# Designing an antibody Fv against a Nonomuraea sigma factor

The target was a sigma-70 family RNA polymerase sigma factor from Nonomuraea, possibly a single domain of it. Its site was a largely helical surface of mixed hydrophobic and charged residues.

Target sequence: MPVLNLAFEQLTAEELLAELADPQITEMRAVRVRERLVEMHEGLVSEVTRRYRFRGEPMEDLRQAAYVGLMKAVNGFDPELGHEFRGYAMITMTGEVKRHFRDRTWAIRVP

Starting Fv: VH: EVKLLESGGGLVKPGGSLKLSCTASGITSNKAFMSWVRQIPEKRLEWVASITIEDQTFYPDSVAGRFTISRDNVRNILYLQMSSLRSEDTALYYCARGFRLLYWGQGTLVTVSS VL: DIVMTQAAFSNPVTLGTSASISCRSTKSLVDNYGDTYLYWYLQKPGQSPQLLIYQASRRYSGVPNRFSSSGSGTDFTLRISRVEAEDVGVYYCAQSLELPLTFGGGTKLEIK

Co-folded model of the target and the binder:
Amino acid sequence: MPVLNLAFEQLTAEELLAELADPQITEMRAVRVRERLVEMHEGLVSEVTRRYRFRGEPMEDLRQAAYVGLMKAVNGFDPELGHEFRGYAMITMTGEVKRHFRDRTWAIRVP
Amino acid sequence: EVKLLESGGGLVKPGGSLKLSCTASGITSNKAFMSWVRQIPEKRLEWVASITIEDQTFYPDSVAGRFTISRDNVRNILYLQMSSLRSEDTALYYCARGFRLLYWGQGTLVTVSS
Amino acid sequence: DIVMTQAAFSNPVTLGTSASISCRSTKSLVDNYGDTYLYWYLQKPGQSPQLLIYQASRRYSGVPNRFSSSGSGTDFTLRISRVEAEDVGVYYCAQSLELPLTFGGGTKLEIK
Repeated sequence: MPVLNLAFEQLTAEELLAELADPQITEMRAVRVRERLVEMHEGLVSEVTRRYRFRGEPMEDLRQAAYVGLMKAVNGFDPELGHEFRGYAMITMTGEVKRHFRDRTWAIRVP
Repeated sequence: EVKLLESGGGLVKPGGSLKLSCTASGITSNKAFMSWVRQIPEKRLEWVASITIEDQTFYPDSVAGRFTISRDNVRNILYLQMSSLRSEDTALYYCARGFRLLYWGQGTLVTVSS
Repeated sequence: DIVMTQAAFSNPVTLGTSASISCRSTKSLVDNYGDTYLYWYLQKPGQSPQLLIYQASRRYSGVPNRFSSSGSGTDFTLRISRVEAEDVGVYYCAQSLELPLTFGGGTKLEIK
């Protein structure tokens, strides 16, 4: 067999997203795949939090808002609709960070 | 084959309100990223609202606070509630499905005039 | 906001010849991972827009291979080889790097 043993941690984001699109995926596998996708994209979370870090909020709160957005992207990604995961994720994360600032109504400005 | 059909357009006076609907057929999922895009005849396209599967909503500054996107997942209907309408809101309003605006309806015309 | 700029008209073309349509953005559309968030749509007369090109250079499924797109950063070109009568319409570029989503003003392709 030309196929070698691929460890789960060696799968690409594209391969993991393809597994989530498979209607035969088990619930346990899907949870593990989603967790891995979030872990792989922590760099995007850092990128979003750096954009907003001097706007009066602790970095941990910005990180939490961005993680909520990333989870929404993982849950809402549909490859049949023809869009890139990273671009979609950046929009959902930015939306959650901006929502965080709007919920803090007394002094915060969002760009 | 995915098909989208907008309705609810019409003539309305400035300051008035209108609610647009978009029905979908031929879909494999009850939820998707959905958008409203408007077009002034013979002119540019302008994005006006989006809603994610997780019900996050997004608007440009030109309509923020006046327009509300929503949906009924049971009936597969997308809505755009428009209020405080202005003459510059006159346009053909499309609903679109997918983050990259893959499927479009035929549009419904909104005319805001005295 | 990222502004997308297109000329309103292309030079009229003879059927069977090539056409080029340009689009410029005020900000690079390339992210830190090398992806480019530039799209092309065609609106044929009396129809709604349809997707032709995504990620700057990839044809959407079913789009004829006589459509191609190139460019990076801020300058992009859609090329149509062997123009056919059904290619008549307005071509829009669009970006999705950041909100608000924005479109070019559209370029009308005309046949001589």

All structures and binding effects here were computed, and none was measured experimentally. Binder residues are labelled VH or VL and numbered sequentially along each chain; residues without a chain label are the target's. Each step mutated the baseline, the best design so far, and only improvements were carried forward.

## Step 1: VH F33V, VH T52F, VL Y54N

VH F33 in CDR-H1 rested against Y88, VH T52 in CDR-H2 grazed Y88 and T92, and framework residue VL Y54 brushed E84. The prediction was a large regression from the baseline. No reliable pose emerged, perhaps because shrinking one neighbour of Y88 and enlarging another spoiled the fit.

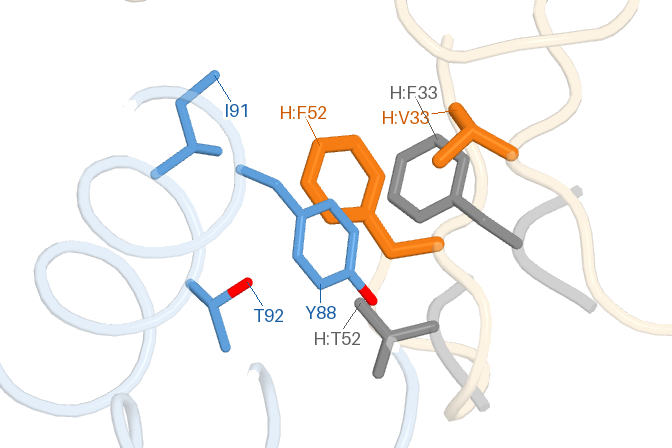
VH T52F and VH F33V near Y88, I91 and T92, with old side chains gray, new ones orange and target residues blue. Throughout, dashed lines are the polar contacts of just the one model drawn; a bond that most other predictions lack is treated as absent in the text.

## Step 2: VH A32M, VH Q56T, VL T36H

VH Q56 in CDR-H2 touched K72 and hydrogen-bonded to E96 and the T92 backbone. VH A32 grazed L81, and VL T36 had no stable contact. In this variant, predicted binding was far weaker than in the baseline. The pose was uncertain; threonine may have been too short for glutamine's hydrogen bonds.

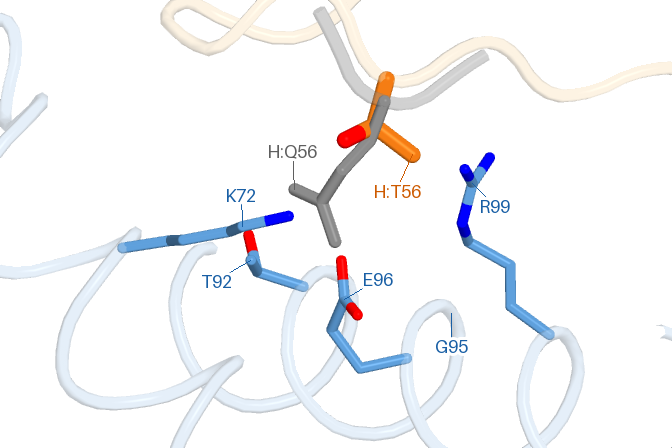
VH Q56T near K72, T92 and E96.

## Step 3: VH A32Y, VL D35T, VL Y37N

In CDR-L1, VL D35 formed a salt bridge with R86 and VL Y37 hydrogen-bonded to the G87 backbone. VH A32 brushed L81. With these mutations, predicted affinity fell. The Fv docked differently: VH Y32 met Y67, while VL T35 and VL N37 hydrogen-bonded to R29 and R32, respectively. Losing the charge pair and ring possibly unmoored the loop.

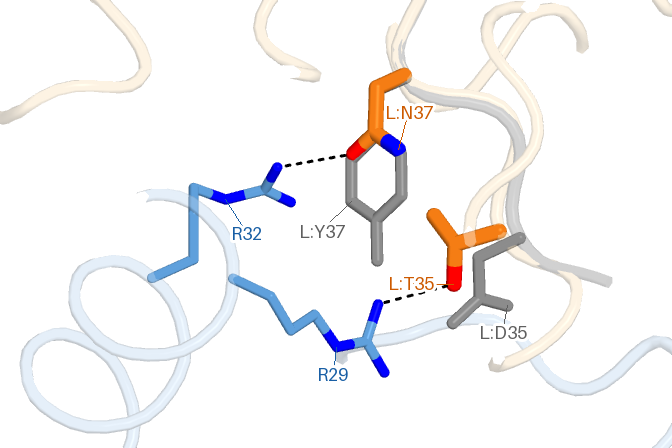
VL Y37N and VL D35T near R29 and R32, with the old binder overlaid on the variant's pose.

## Step 4: VH I53L, VH Q56H, VH F99T

VH F99 in CDR-H3 lay across H83, G87, Y88 and I91. VH I53 touched G76, and VH Q56 bonded to T92 and E96. The computed result was a steep regression, with no dependable pose. Threonine probably could not cover the ring's footprint, though the other mutations may have contributed.

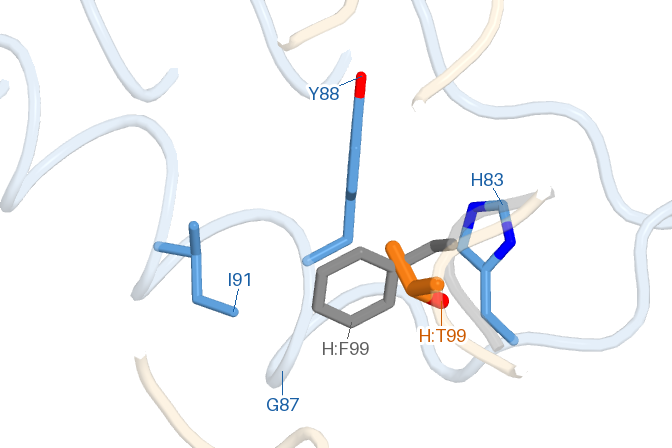
VH F99T overlaid on the baseline pose, near H83, G87, Y88 and I91.

## Step 5: VH T52D, VH E54L, VL Y33Q

VL Y33 in CDR-L1 leaned on L44 and R86. In CDR-H2, VH E54 met K72 and VH T52 skimmed Y88 and T92. The variant's modelled bond with the target was much weaker, and its placement was unresolved. Removing aromatic packing or the acid beside K72 could have been responsible.

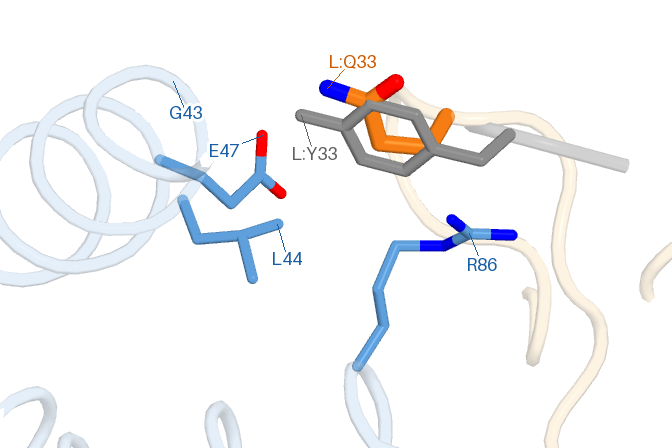
VL Y33Q near G43, L44, E47 and R86.

## Step 6: VH E54Q, VH F58A, VL Y39K

VH E54 touched K72, VH F58 in CDR-H2 covered I91 and G95, and VL Y39 in CDR-L1 hydrogen-bonded to E84. With these replaced, expected affinity dropped. In an altered pose, VH Q54 hydrogen-bonded to Q10, while VH A58 and VL K39 lacked steady partners. The lost rings may have helped set the original orientation.

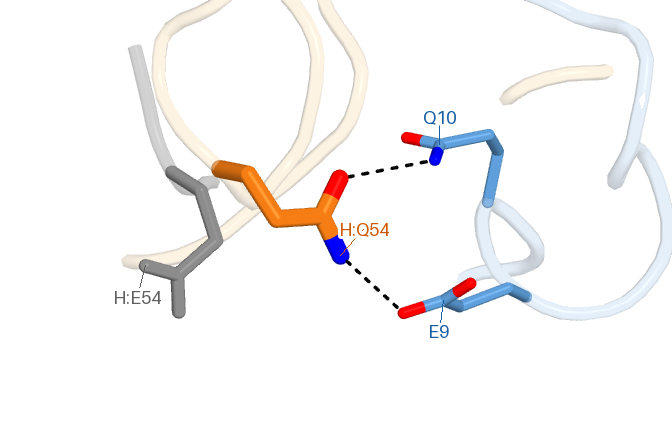
VH E54Q near E9 and Q10, with the old binder overlaid on the variant's pose.

## Step 7: VH F58H, VH L102R, VL N32I

VH F58 sat on I91 and G95. VH L102 in CDR-H3 only just reached L81, and VL N32 in CDR-L1 grazed E47. The prediction was an improvement, and this variant became the baseline.

VH H58 stayed against I91, VL I32 packed against G43, and VH R102 had no lasting contact. Elsewhere, VH I53 reached Y88, VH Q56 reached G95, and VL K27 approached the similarly charged R51. Isoleucine plausibly suited the helix surface that glycine left open, but its contribution was not isolated.

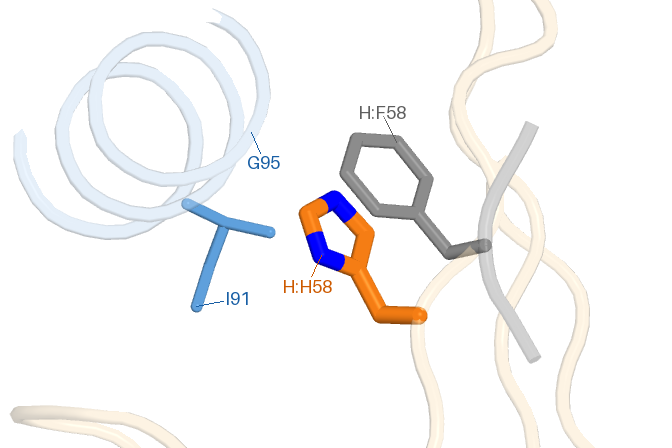
VH F58H near I91 and G95.

## Step 8: VL Y60A, VL E98Q, VL L101W

In CDR-L3, VL E98 formed a salt bridge with R51 and VL L101 skimmed I91. VL Y60 in CDR-L2 had no steady partner. In this variant, predicted binding was stronger, so the mutations were kept.

VL W101 packed against I91, and VL Y54 settled onto E84. VL Q98 only brushed R51, and VL A60 remained unengaged. The larger hydrophobic surface of tryptophan may have outweighed the lost salt bridge.

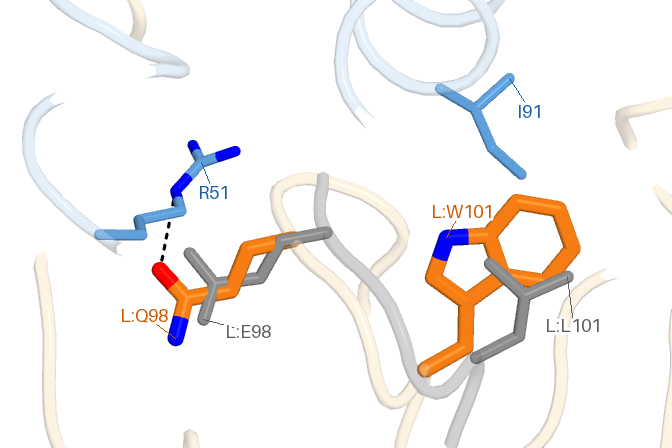
VL E98Q and VL L101W near R51 and I91.

## Step 9: VL K27Y, VL D31H, VL Y39F

Within CDR-L1, VL K27 lay near R51, VL D31 grazed R86 and M90, and VL Y39 hydrogen-bonded to E84. With these mutations, computed affinity fell sharply, leaving no trustworthy pose. One likely cost was that phenylalanine had no hydroxyl to offer E84.

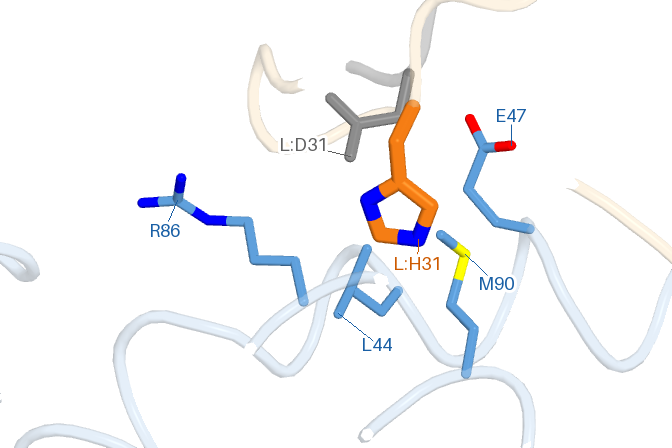
VL D31H overlaid on the baseline pose, near L44, E47, R86 and M90.

## Step 10: VH H58D, VL Y33S, VL Y39W

VH H58 touched I91, and VL Y39 bonded to E84. VL Y33 hydrogen-bonded to the M40 backbone while nestling among H41, L44 and R86. The modelled outcome was a major regression without a settled pose. Serine probably left that niche empty, and aspartate would have been a poor neighbour for hydrophobic I91.

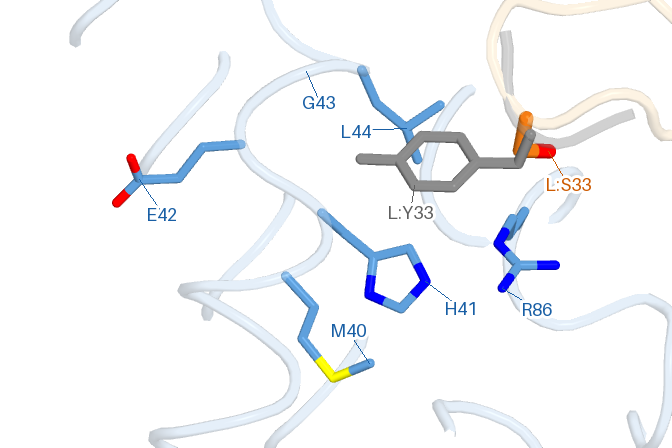
VL Y33S overlaid on the baseline pose, near M40, H41, L44 and R86.

## Step 11: VH F99Q, VL I32T, VL Y37F

VH F99 covered E84, G87, Y88 and I91, and VL I32 touched G43 and E47. VL Y37 met M90 and bonded to the G87 backbone. The variant was predicted to bind far more weakly. No clear pose formed, possibly because polar glutamine and threonine replaced hydrophobic packing.

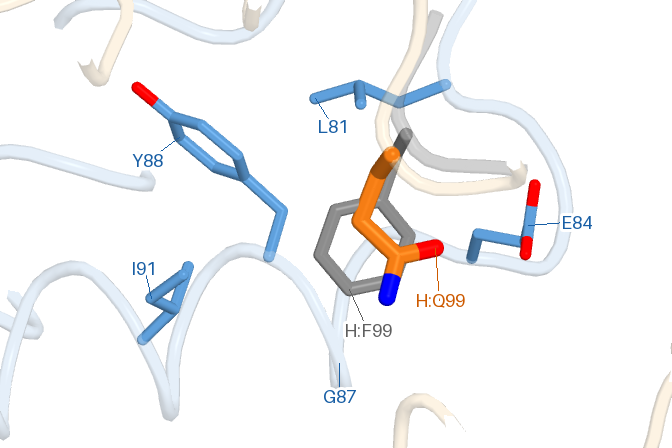
VH F99Q overlaid on the baseline pose, near E84, G87, Y88 and I91.

## Step 12: VH T52W, VH Q56E, VL Y39V

VH T52 rested on Y88, VH Q56 hydrogen-bonded to T92 and E96, and VL Y39 bonded to E84. With these changed, predicted affinity plunged and the pose became uncertain. Glutamate may have repelled E96, tryptophan may have crowded the helix, and valine could not supply tyrosine's hydrogen bond.

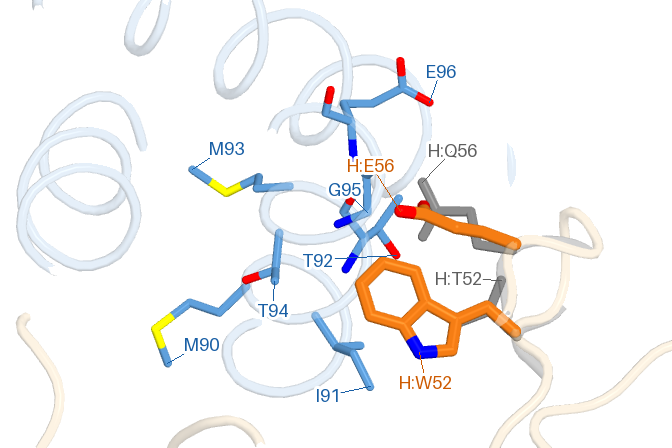
VH Q56E and VH T52W overlaid on the baseline pose, near I91, T92, G95 and E96.

## Step 13: VH E54D, VH H58I, VL Y54F

The VH E54 backbone hydrogen-bonded to Y88, VH H58 touched I91, and VL Y54 lay against E84. The prediction was a large regression from the baseline.

VH D54 only skimmed K72 and Y88, and VL F54 only skimmed E84. VH I58 retained I91, while VL Q55 gained H83 and VH Q56 added packing against E96. Loosening at Y88 and E84 may have mattered, but these mixed changes did not explain so large a drop.

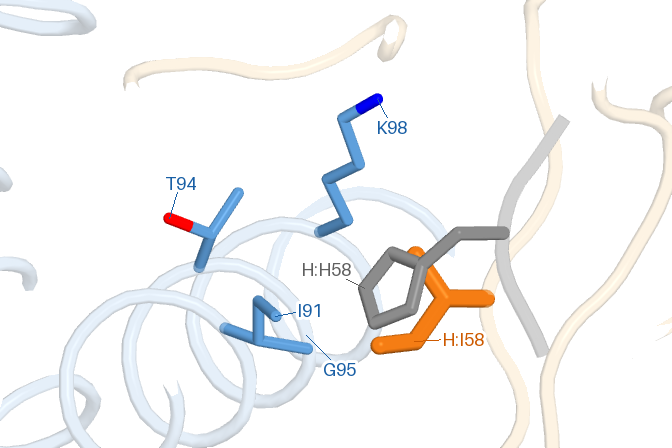
VH H58I near I91, T94, G95 and K98.

## Step 14: VH N30D, VH R100P, VL L97R

VH R100 in CDR-H3 formed a salt bridge with E84, VL L97 in CDR-L3 grazed R51 and M90, and VH N30 in CDR-H1 had no stable contact. In this variant, modelled binding was stronger, making it the new baseline.

VL R97 formed a salt bridge with E47 and a backbone hydrogen bond to R51, despite the nearby like charge. VH P100 merely brushed E84, and VH D30 stayed unengaged. VL Q55 gained a hydrogen bond to E84, while VL Y37 lost its bond to G87 and VL Y54 its packing against E84. The new polar contacts may have more than repaid the losses.

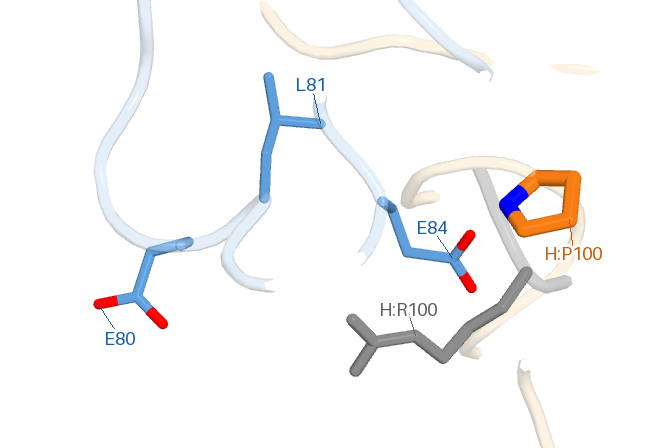
VH R100P near E80, L81 and E84.

## Step 15: VH F99W, VL Y54D, VL L99V

VH F99 spanned L81, E84, G87, Y88 and I91. VL L99 in CDR-L3 also met I91, and VL Y54 brushed H83 and E84. With these mutations, expected affinity fell steeply.

VH W99 hydrogen-bonded to E84 but lost L81 and Y88, and VH T52 and VH I53 also lost interactions with Y88. VL V99 scarcely reached I91, and VL D54 put negative charge beside E84. Poorer packing and repulsion were both plausible causes.

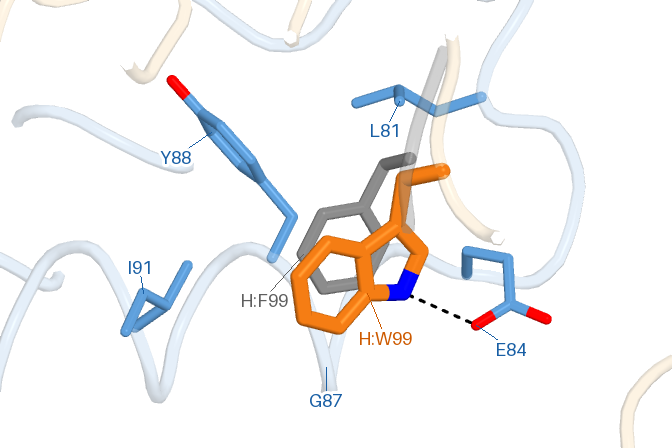
VH F99W near L81, E84, G87, Y88 and I91.

## Step 16: VH E54D, VL Y37L, VL Y54F

VH E54 touched K72, VL Y37 covered G87, and VL Y54 grazed H83 and E84. The computed result was a severe regression.

VH D54 kept K72 and VL F54 packed against H83, but VL L37 lost contact. VH F99 left L81 and I91, and VL Q55 lost its E84 bond. These losses apparently outweighed a new salt bridge from VL D31 to R86 and packing of VL I32 against L44.

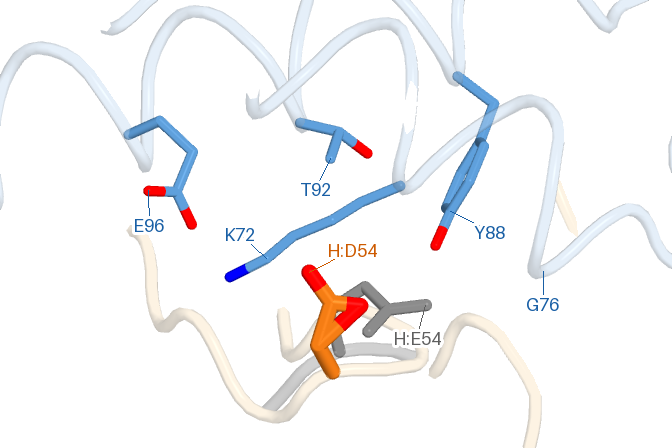
VH E54D near K72, G76 and Y88.

## Step 17: VL Y33E, VL Q55H, VL R97A

VL Y33 hydrogen-bonded to the M40 and G43 backbones, VL Q55 in CDR-L2 bonded to E84, and VL R97 paired with E47. The variant's predicted bond with the target was far weaker, with no credible pose. Adding an acid and removing a base probably suited the region around E47 poorly.

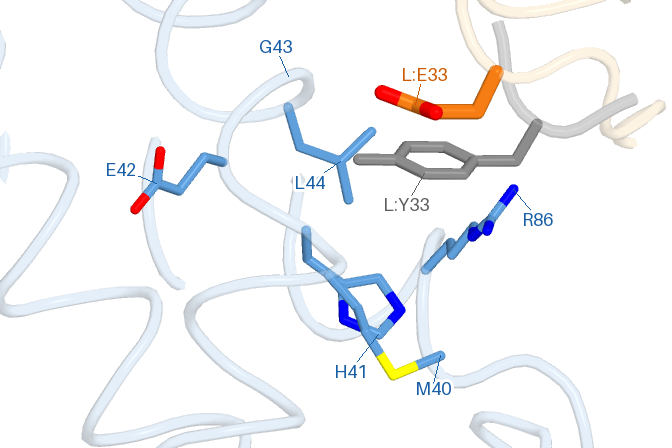
VL Y33E near M40, H41, G43, L44 and R86.

## Step 18: VH T52G, VL D31L, VL L99N

VH T52 lay against Y88 and VL L99 against I91, while VL D31 skimmed L44, E47 and R86. With these mutations, modelled affinity dropped greatly.

VL L31 packed against L44 and M90, and VL Y37 regained its G87 bond. However, VH G52 hardly reached Y88, VL N99 left I91, and VH Q56 lost T92 and G95. A looser hold on this helix likely dominated.

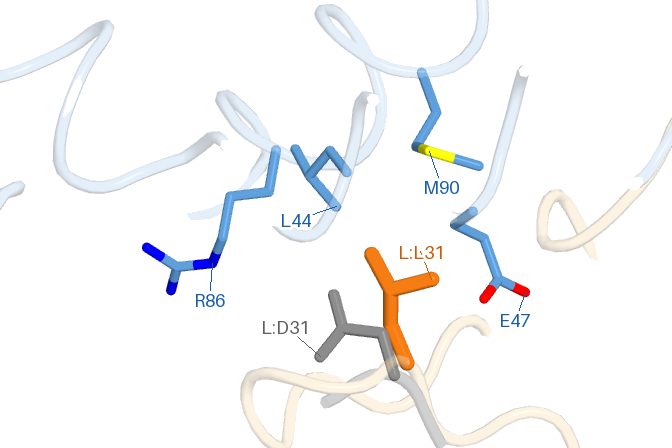
VL D31L near L44, E47, R86 and M90.

## The final design

The best design came from step 14 and was predicted to bind far better than the start. It combined the mutations of steps 7, 8 and 14.

Final Fv: VH: EVKLLESGGGLVKPGGSLKLSCTASGITSDKAFMSWVRQIPEKRLEWVASITIEDQTHYPDSVAGRFTISRDNVRNILYLQMSSLRSEDTALYYCARGFPLRYWGQGTLVTVSS VL: DIVMTQAAFSNPVTLGTSASISCRSTKSLVDIYGDTYLYWYLQKPGQSPQLLIYQASRRASGVPNRFSSSGSGTDFTLRISRVEAEDVGVYYCAQSRQLPWTFGGGTKLEIK

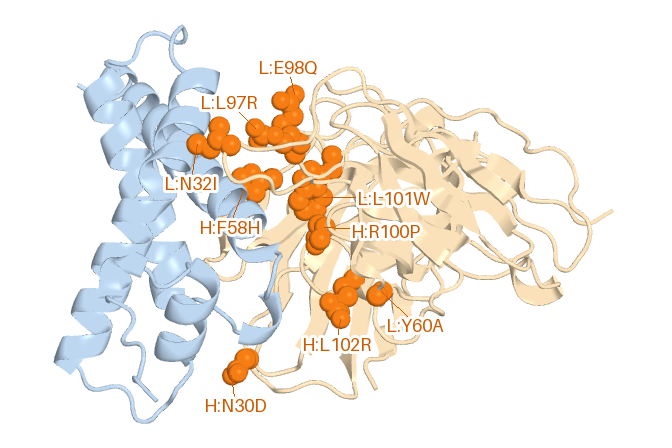
The final complex, with the target pale blue, the binder pale orange and side chains that differ from the start as orange spheres.

## What the target wanted

Mutations always came in groups, so preferences at single positions remained inferences. The predictions favored hydrophobic cover over G87, Y88 and I91: rings at VH F33, VH F99, VL Y37 and VL W101, supported by VH T52, VH I53 and VL L99. VH H58 combined packing there with hydrogen bonds to K98 and the I91 backbone.

Around that core, they favored hydrogen-bond donors facing acids (VH Q56 for E96; VL Y39 and VL Q55 for E84) and complementary charges (VL D35 for R86; VL R97 for E47). Along M40 to L44, they favored hydrophobic VL I32 and the ring and hydroxyl of VL Y33.

Some salt bridges could be traded for other contacts. The predictions disfavored variants that replaced VH F99 or the contacting CDR-L1 tyrosines, greatly resized VH T52, or placed acids beside E84 or E96.